Side-chain swaps in a nanobody against a plasmid stabilization system protein

Target, a plasmid stabilization system protein from Betaproteobacteria (possibly a single domain of it): MSQARFLEEAEAEFLKEVQYYAGVQASGAERFRTAIEEATARALVFPMAGLSYIARTRRVFVKGYPFFLVYRLETGGIVVFAVVHESRGPGYWLSRAR

Starting nanobody: QVQLQESGGGLVQAGGSLRLSCAASGSTGIIFLMGWYRQAPGKEREFVAAITRGGTTYYADSVKGRFTISRDNAKNTVYLQMNSLKPEDTAVYYCAVPESIFYSRAYWGQGTQVTVSS

Co-folded model of the target and the binder:
């Protein structure tokens, strides 16, 4: 099993959105977490299947939510740089992907 | 941490079936991804199958249609039903899980031997 590693900033982005969806409805946090887990699993099992993106990264969309994960392959798995809302531009996370 | 215990391996004739189990203990919640890998003598460990907490399954091409992965979330237990076994399926089978979605240290079991005679 390959490893997934979220940068601290990516984990914070995930937790913020979990908290947002918890406030929307009773099962909202769990459904969002599951959607992120499914996207992470796709990237772990098939790291090259993610869409090529900027700065030598790849992205996978979070099914059912306006988010994608930005990641890069590393020895033993993937590193996730950001949990990105589709409406945001990339500038704020680019320095994480050096 | 997480401790993994595989069981269900053994010797079986070609065309036969085996069911592997792997129980995970020491986790504080439902493990988001559980998988099976195998290693034949002199070969690199290879991916066999994986299943998410939500039930999405993944298979290596070499086992599609013959192997079925499943899980019991309440028990944090993953199963591999292996049908139509071939001599090339002979390997030590390992259960593996990541620790968590954020910092995924992979935990591995000790392995269970599957031997398929022709």
């Amino acid at each position: 099993m390959s490893q997934a590693r979220f940068l601290e900033e990516a984990e914070a982005e995930f937790l913020k959105e979990v908290q947002y969806y918890a406030g929307v409805q009773a099962s909202g946090a769990e459904r969002f977490r599951t959607a992120i887990e499914e996207a992470t699993a796709r990237a772990l099992v098939f790291p090259m299947a993610g869409l090529s993106y900027i700065a030598r990264t790849r992205r996978v969309f979070v099914k059912g939510y306006p988010f994608f994960l930005v990641y890069r392959l590393e020895t033993g798995g993937i590193v996730v740089f950001a949990v990105v809302h589709e409406s945001r531009g990339p500038g704020y996370w680019l320095s994480r992907a050096r | 941490q997480v401790q993994l215990q595989e069981s269900g391996g053994g010797l079986v004739q070609a065309g036969g079936s085996l069911r592997l189990s792997c129980a995970a203990s020491g986790s504080t919640g439902i493990i988001f991804l559980m998988g099976w890998y195998r290693q034949a003598p002199g070969k690199e460990r290879e991916f066999v199958a994986a299943i998410t907490r939500g039930g999405t399954t993944y298979y290596a091409d070499s086992v599609k249609g013959r192997f079925t992965i499943s899980r019991d979330n309440a028990k944090n237990t993953v199963y591999l039903q292996m049908n139509s076994l071939k001599p090339e399926d002979t390997a030590v089978y390992y259960c593996a899980v990541p620790e968590s979605i954020f910092y995924s240290r992979a935990y591995w079991g000790q392995g269970t031997q599957v031997t398929v005679s022709s």

The site combined a helical face of the target, including E37, E38, T40, A41 and V45, with the N-terminal stretch from M1 to F6 and the nearby E11 and F14. In the starting design, the nanobody's CDR1 and CDR2 lay against the helical face, CDR3 ran beside the N-terminal strand, and framework residues met target M1 and V45. Residues are numbered sequentially along each chain, without an antibody numbering scheme.

All structures and binding effects described here were computed, and none was measured. Each variant was made from the best design up to that point, called the parent, and was compared with it. Every swap was in the nanobody.

1. F102Y, in CDR3, gave a large predicted loss. In the parent, F102 rested against target F6, E11 and F14, and its backbone was hydrogen-bonded to that of F6. The variant could not be placed reliably on the target, so its contacts were unknown. Tyrosine differs from phenylalanine only by a hydroxyl, which suggested that this largely aromatic patch had no room or no partner for a polar tip. The starting design remained the parent.

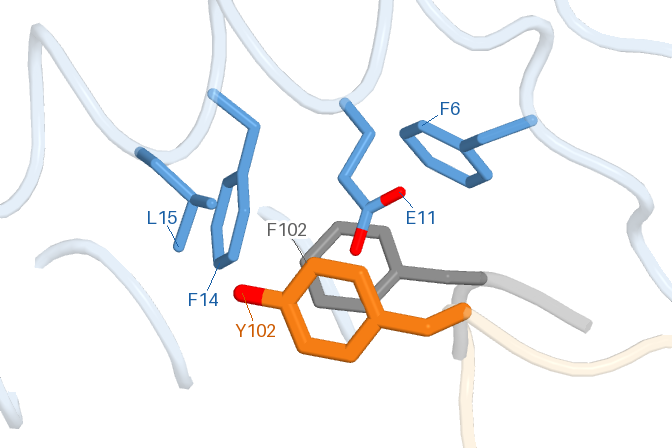
The F102Y swap beside target F6, E11, F14 and L15, with the old side chain in gray, the new one in orange and target residues in blue. Each close-up shows one of several predicted models, with close polar atoms joined by dashes; some don't hold up in repeat predictions, and the text doesn't count them.

2. With R53L, in CDR2, the nanobody was expected to be a much weaker binder. R53 had formed salt bridges with target E30 and E37, although it also lay near the like charge of target R33. The leucine variant had no dependable binding geometry. A short, nonpolar side chain cannot pair with carboxylates, and the lost attraction probably outweighed any relief from repulsion. R53 was retained.

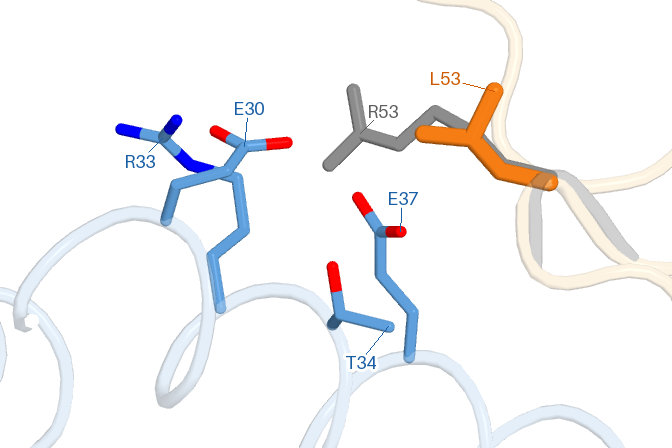
R53L, with the variant laid onto the parent's pose, near target E30, R33, T34 and E37.

3. Y103L, in CDR3, left predicted binding essentially unchanged. Tyrosine had only grazed target A4, and leucine did the same. Elsewhere, the salt bridge from binder R53 to target E30 disappeared without evident cost. The aromatic ring at 103 thus seemed to contribute little, but leucine offered no advantage and was not adopted.

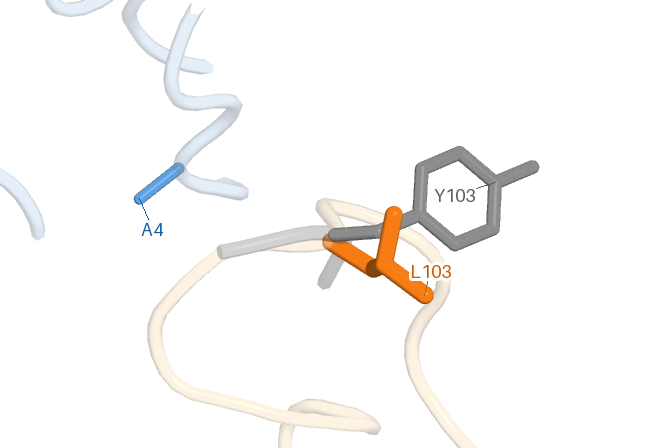
Y103L next to target A4.

4. F32M+T56R made a far poorer predicted binder. In the parent, F32 of CDR1 lay against target E37, and T56 of CDR2 was hydrogen-bonded to target E38. No trustworthy model of the complex emerged for the variant. Methionine gave up a rigid ring, and arginine, although opposite in charge to E38, was much longer than the threonine it replaced. Either swap could have been responsible, and neither was kept.

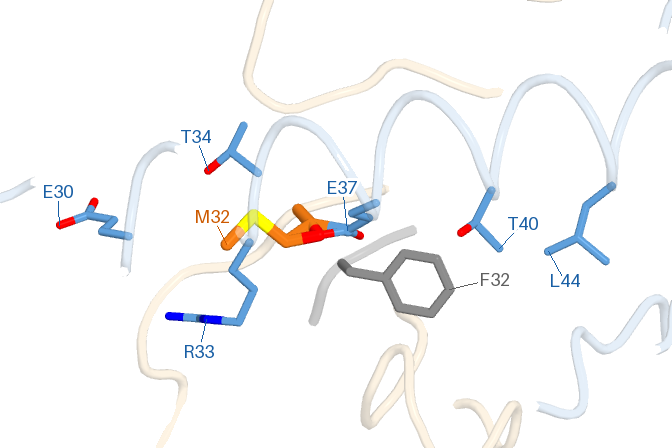
F32M, from the F32M+T56R variant, with target E30, R33, T34, E37, T40 and L44.

5. A106V, in CDR3, improved the modelled interface. Alanine had scarcely reached target M1 and Q3, whereas valine packed against M1. Across the interface, binder F32 gained contact with target A41 and L44, and binder L33 also reached L44. The added methyl groups plausibly filled space beside the nonpolar methionine and helped CDR1 settle on the helix. This variant became the parent.

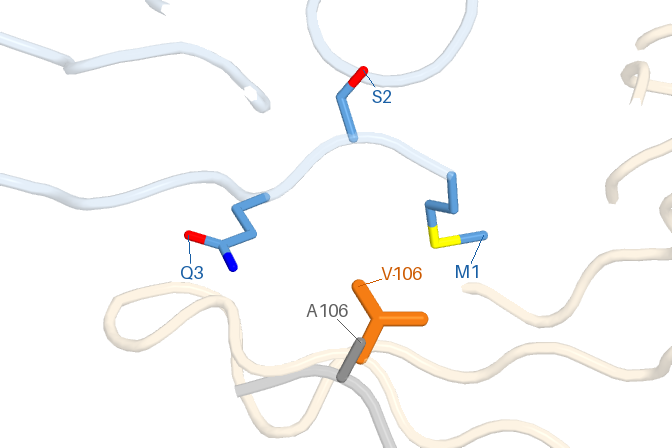
A106V beside target M1, S2 and Q3.

6. The modelled interface deteriorated sharply with T56S+S104F. Serine at 56 preserved the hydrogen bond to target E38. In CDR3, S104 had touched target Q3 and A4 and paired with A4 backbone to backbone; phenylalanine spread over Q3, A4 and R5 but lacked that bond. Binder A96 gained contact with target M1, while binder F32 and L33 lost target A41 and L44, respectively. A bulky ring disturbing the pairing along the strand was a plausible cause, although the swaps were not separated. Both were discarded.

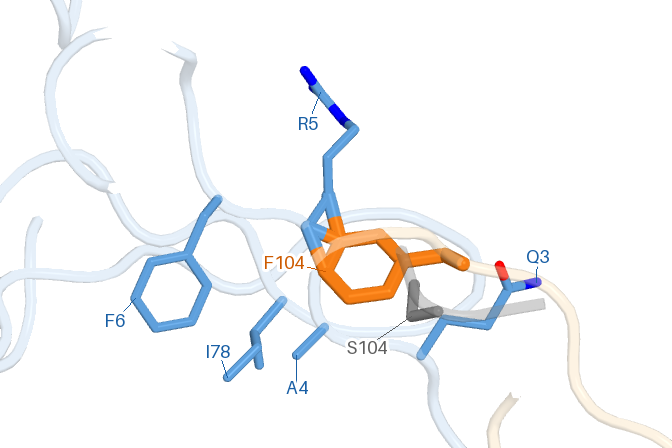
S104F, from the T56S+S104F variant, with target Q3, A4, R5, F6 and I78.

7. A large predicted loss followed T52Y, in CDR2. T52 had both packed against target E38 and hydrogen-bonded to it, and the tyrosine variant found no convincing position on the target. Both residues carry a hydroxyl, but tyrosine holds it much farther from the backbone, at the end of a ring. It was probably too large for such a close approach to the helix, and the parent stood.

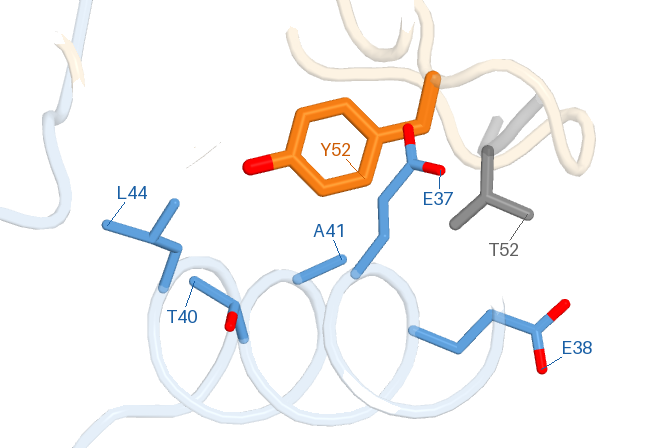
T52Y among target E37, E38, T40, A41 and L44.

8. Y103N produced a better predicted binder. Asparagine, like tyrosine before it, made only glancing contact with target A4, and the one gain elsewhere was binder A96 against target M1. These contacts did little to explain the result. Since leucine had been neutral here, removing the ring was apparently not enough, and a small polar residue may have better suited the shape or exposure of the loop. Y103N was carried forward alongside A106V.

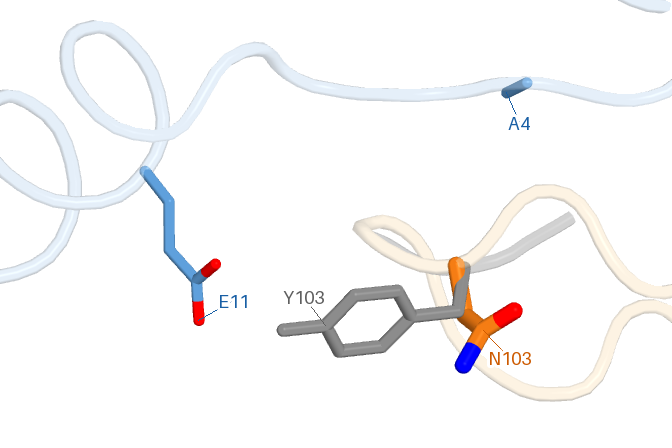
Y103N near target A4 and E11.

9. The T56K variant was expected to be a weaker binder. Lysine lay against target E38 but neither kept the hydrogen bond of threonine nor formed a salt bridge. Binder T52 also lost its hydrogen bond to E38, and the contacts of binder F32 with target A41 and binder A96 with target M1 disappeared. New hydrogen bonds, from binder Y58 to the backbone of E38 and from the backbone of binder S104 to target Q3, did not compensate. E38 appeared better served by short hydroxyl side chains than by a long, flexible cation, so T56 stayed.

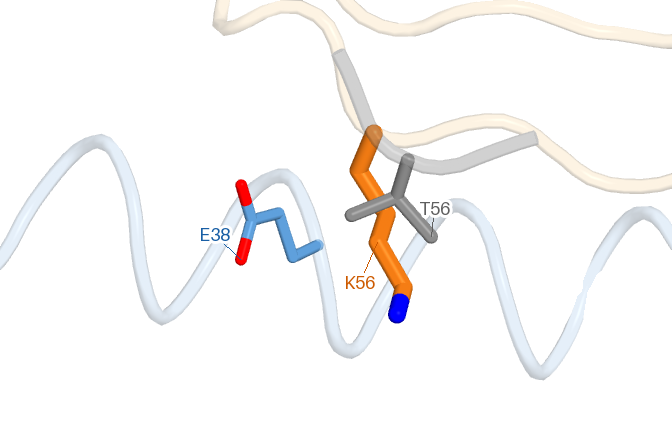
T56K beside target E38.

10. I101G, in CDR3, caused a severe deterioration of the modelled interface. I101 had been nestled against target I36, E37 and T40, and the placement of the glycine variant was too uncertain to interpret. Glycine removes the side chain and makes the backbone more flexible, so the swap probably both emptied a packing site and loosened the loop. It was not taken further.

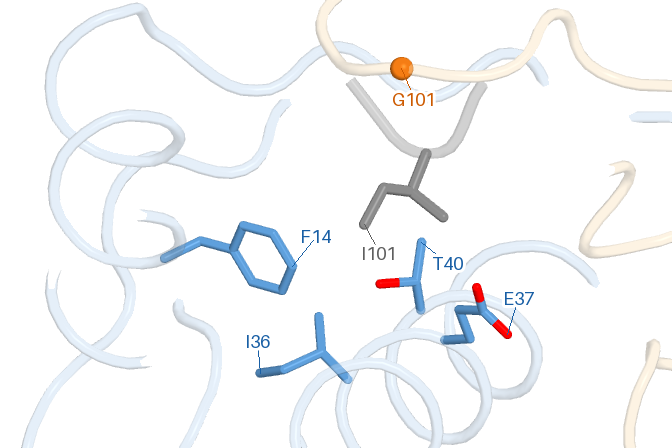
I101G, with the variant laid onto the parent's pose, near target F14, I36, E37 and T40.

11. L33I+I101W was also a much poorer predicted binder. In the parent, L33 of CDR1 touched target M1, A41 and L44, while I101 met target I36, E37 and T40. The variant yielded no reliable complex. Both positions stayed hydrophobic, but isoleucine moved a branch closer to the backbone and tryptophan added considerable bulk. A mismatch in shape at either was possible, and both swaps were dropped.

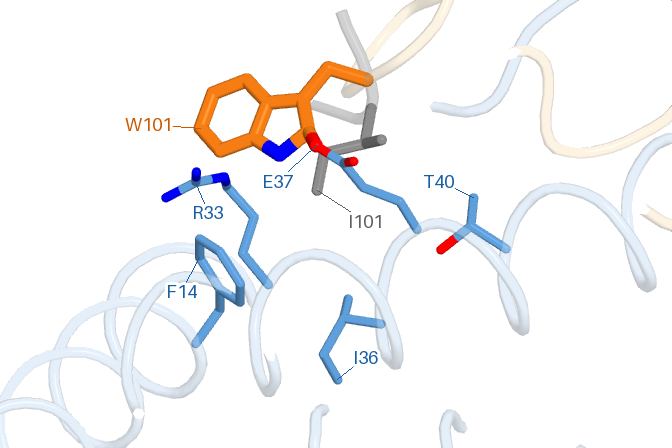
I101W, from the L33I+I101W variant, with target F14, R33, I36, E37 and T40.

12. P98L+R105P, both in CDR3, brought a predicted gain. Leucine at 98 packed against target M1, as proline had. R105 had made no consistent contact with the target, and proline there just brushed Q3. More changed around them: binder N103 paired backbone to backbone with target A4, the backbone of binder S104 hydrogen-bonded to Q3, and binder Y58 reached target A41. Binder F32 lost target L44, binder L33 lost A41, and binder R53 lost its salt bridge to target E30. Because proline restricts the backbone, moving it within the loop may have favored a shape that fitted the target strand, though neither swap could be credited alone. Both joined A106V and Y103N in the new parent.

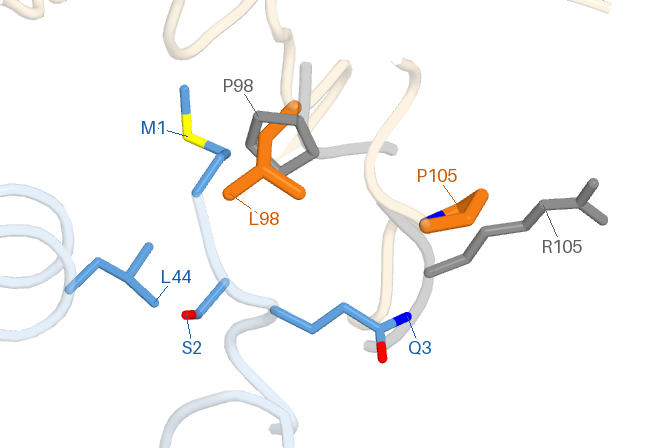
P98L+R105P with target M1, S2, Q3 and L44.

13. For L33F, the predicted loss was large. Leucine in this parent touched target M1, and phenylalanine kept that contact while extending to target A41 and V45. However, the backbone hydrogen bond from binder S104 to target Q3 was lost. The ring may have been too bulky for the space and shifted the fit along the strand. Touching more of the target did not amount to fitting it better, and L33 was kept.

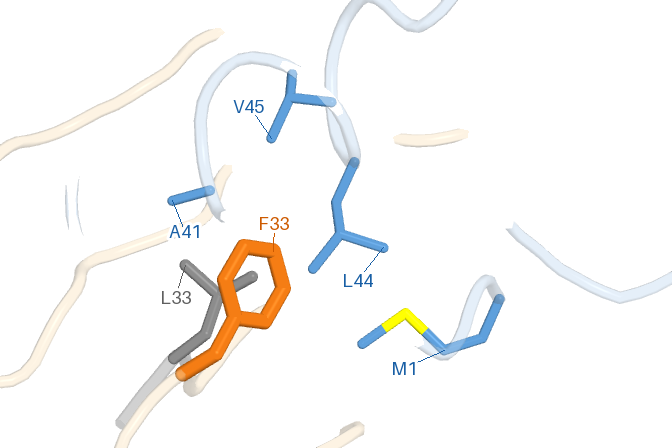
L33F among target M1, A41, L44 and V45.

14. G54S+F102I made no clear difference to predicted binding. In CDR2, G54 had hardly met target E38, and serine added a hydrogen bond to it. Isoleucine at 102 covered target F6, E11 and F14, as phenylalanine had, while binder I101 exchanged contact with target T40 for F14. An aromatic ring at 102 therefore seemed dispensable in this combination, though a gain from one swap could have masked a loss from the other. The parent was unchanged.

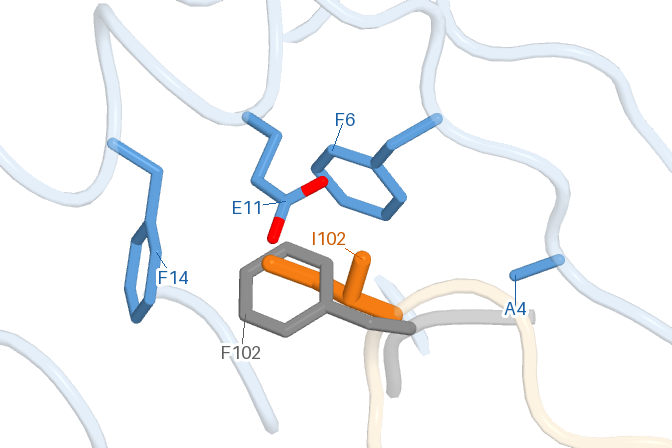
F102I, from the G54S+F102I variant, with target A4, F6, E11 and F14.

15. With A96S, at the base of CDR3, the modelled interface held about level. Serine lay against target M1 just as alanine had, and binder V106 picked up a contact with target Q3. The added hydroxyl was evidently small enough to be accommodated but made no hydrogen bond to the target. The swap was not carried forward.

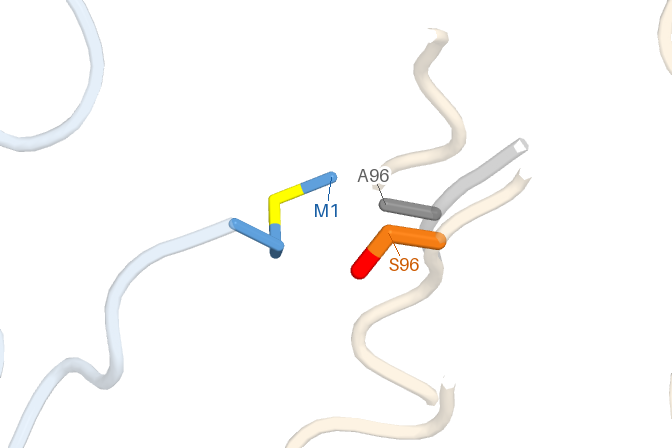
A96S beside target M1.

16. A96S+I101L was expected to bind about as well as the parent. Serine at 96 now made only slight contact with target M1, and binder V106 again reached target Q3. Leucine at 101 kept the contacts of isoleucine with target E37 and T40 and added target F6. Since A96S alone had been neutral, leucine appeared to be an acceptable substitute, consistent with a need for a medium-sized aliphatic side chain. Neither swap was adopted.

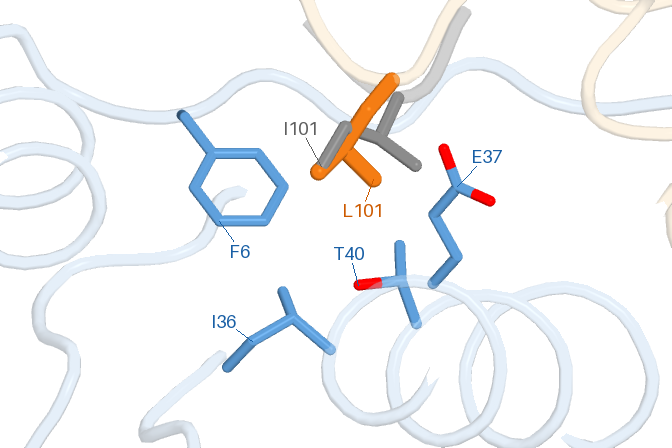
I101L, from the A96S+I101L variant, with target F6, I36, E37 and T40.

17. F102V gave a poorer predicted binder. Valine still touched target F6 and E11 but no longer reached F14. Binder I101 gained contact with F14 and lost target T40, as it had with G54S+F102I. In that variant, however, the longer isoleucine had itself still reached F14, which suggested that valine was too short to span the patch. F102 remained.

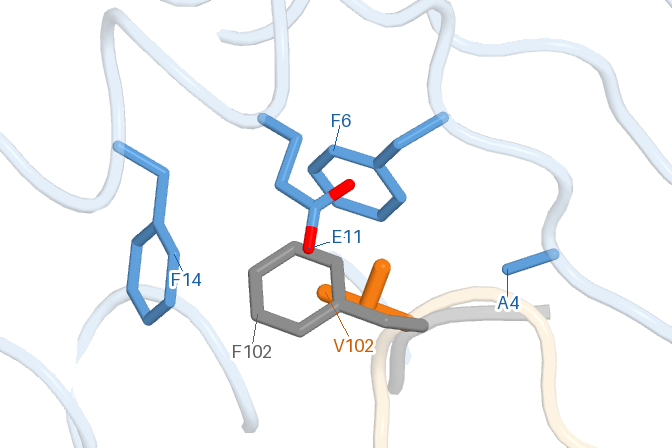
F102V near target A4, F6, E11 and F14.

18. F32Y+L33V was expected to be a far weaker binder. F32 had packed against target E37, T40 and A41; tyrosine hydrogen-bonded to the backbone of E37 and A41 but packed only against E37. Valine at 33 still touched target M1, as leucine had, yet binder A96 and W108 both lost contact with that methionine. Trading nonpolar packing for polar bonds, or loosening the enclosure of M1, could each have caused the loss. Both swaps were rejected.

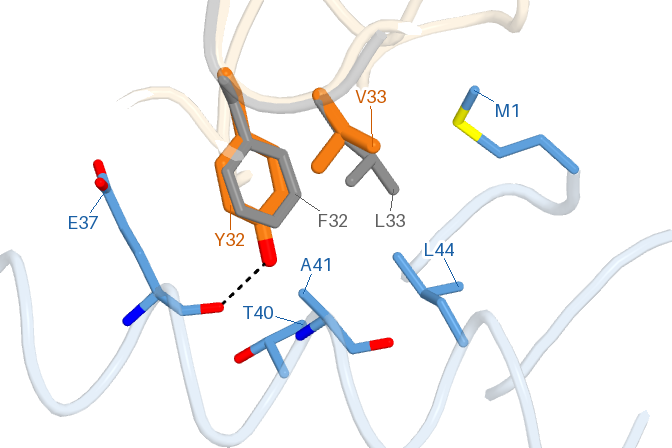
F32Y+L33V with target M1, E37, T40, A41 and L44.

The best design overall was variant 12, carrying P98L+Y103N+R105P+A106V, all in CDR3. It was a far better predicted binder than the starting nanobody, and its interface was modelled with confidence.

Final nanobody: QVQLQESGGGLVQAGGSLRLSCAASGSTGIIFLMGWYRQAPGKEREFVAAITRGGTTYYADSVKGRFTISRDNAKNTVYLQMNSLKPEDTAVYYCAVLESIFNSPVYWGQGTQVTVSS

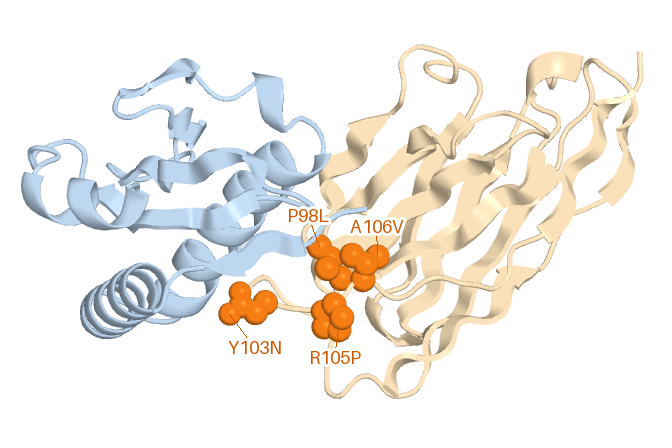
The whole final complex, with the target in pale blue, the nanobody in pale orange and the side chains that differ from the start as orange spheres.

Taken together, the predictions favored a snug, largely nonpolar enclosure for target M1, formed by binder L33, Y37, A96, L98, V106 and W108. Valine was preferred to alanine at 106, and no variant that replaced L33 held up. Along the target strand from Q3 to F6, they favored a CDR3 able to make backbone hydrogen bonds, with asparagine at 103, the small S104, and L98 and P105 as a pair. The target patch of F6, E11 and F14 suited a nonpolar residue at binder 102 long enough to reach F14: phenylalanine, or possibly isoleucine.

On the helical face, the predictions favored isoleucine or leucine at binder 101 against target E37 and T40, and the positive charge of binder R53 opposite E37. Target E38 was best met by the short hydroxyl side chains of binder T52 and T56. Binder F32 covered target E37, T40 and A41, while binder F47 and Y58 covered target V45 and F46, although none of these rings was tested alone.

The swaps to avoid, on these predictions, were those that added bulk at binder 33 or 52, put lysine at 56, removed the charge at 53 or the side chain at 101, or gave 102 a hydroxyl tip or too short a reach. Large rings at 101 and 104 were also suspect, though each was seen only with another swap.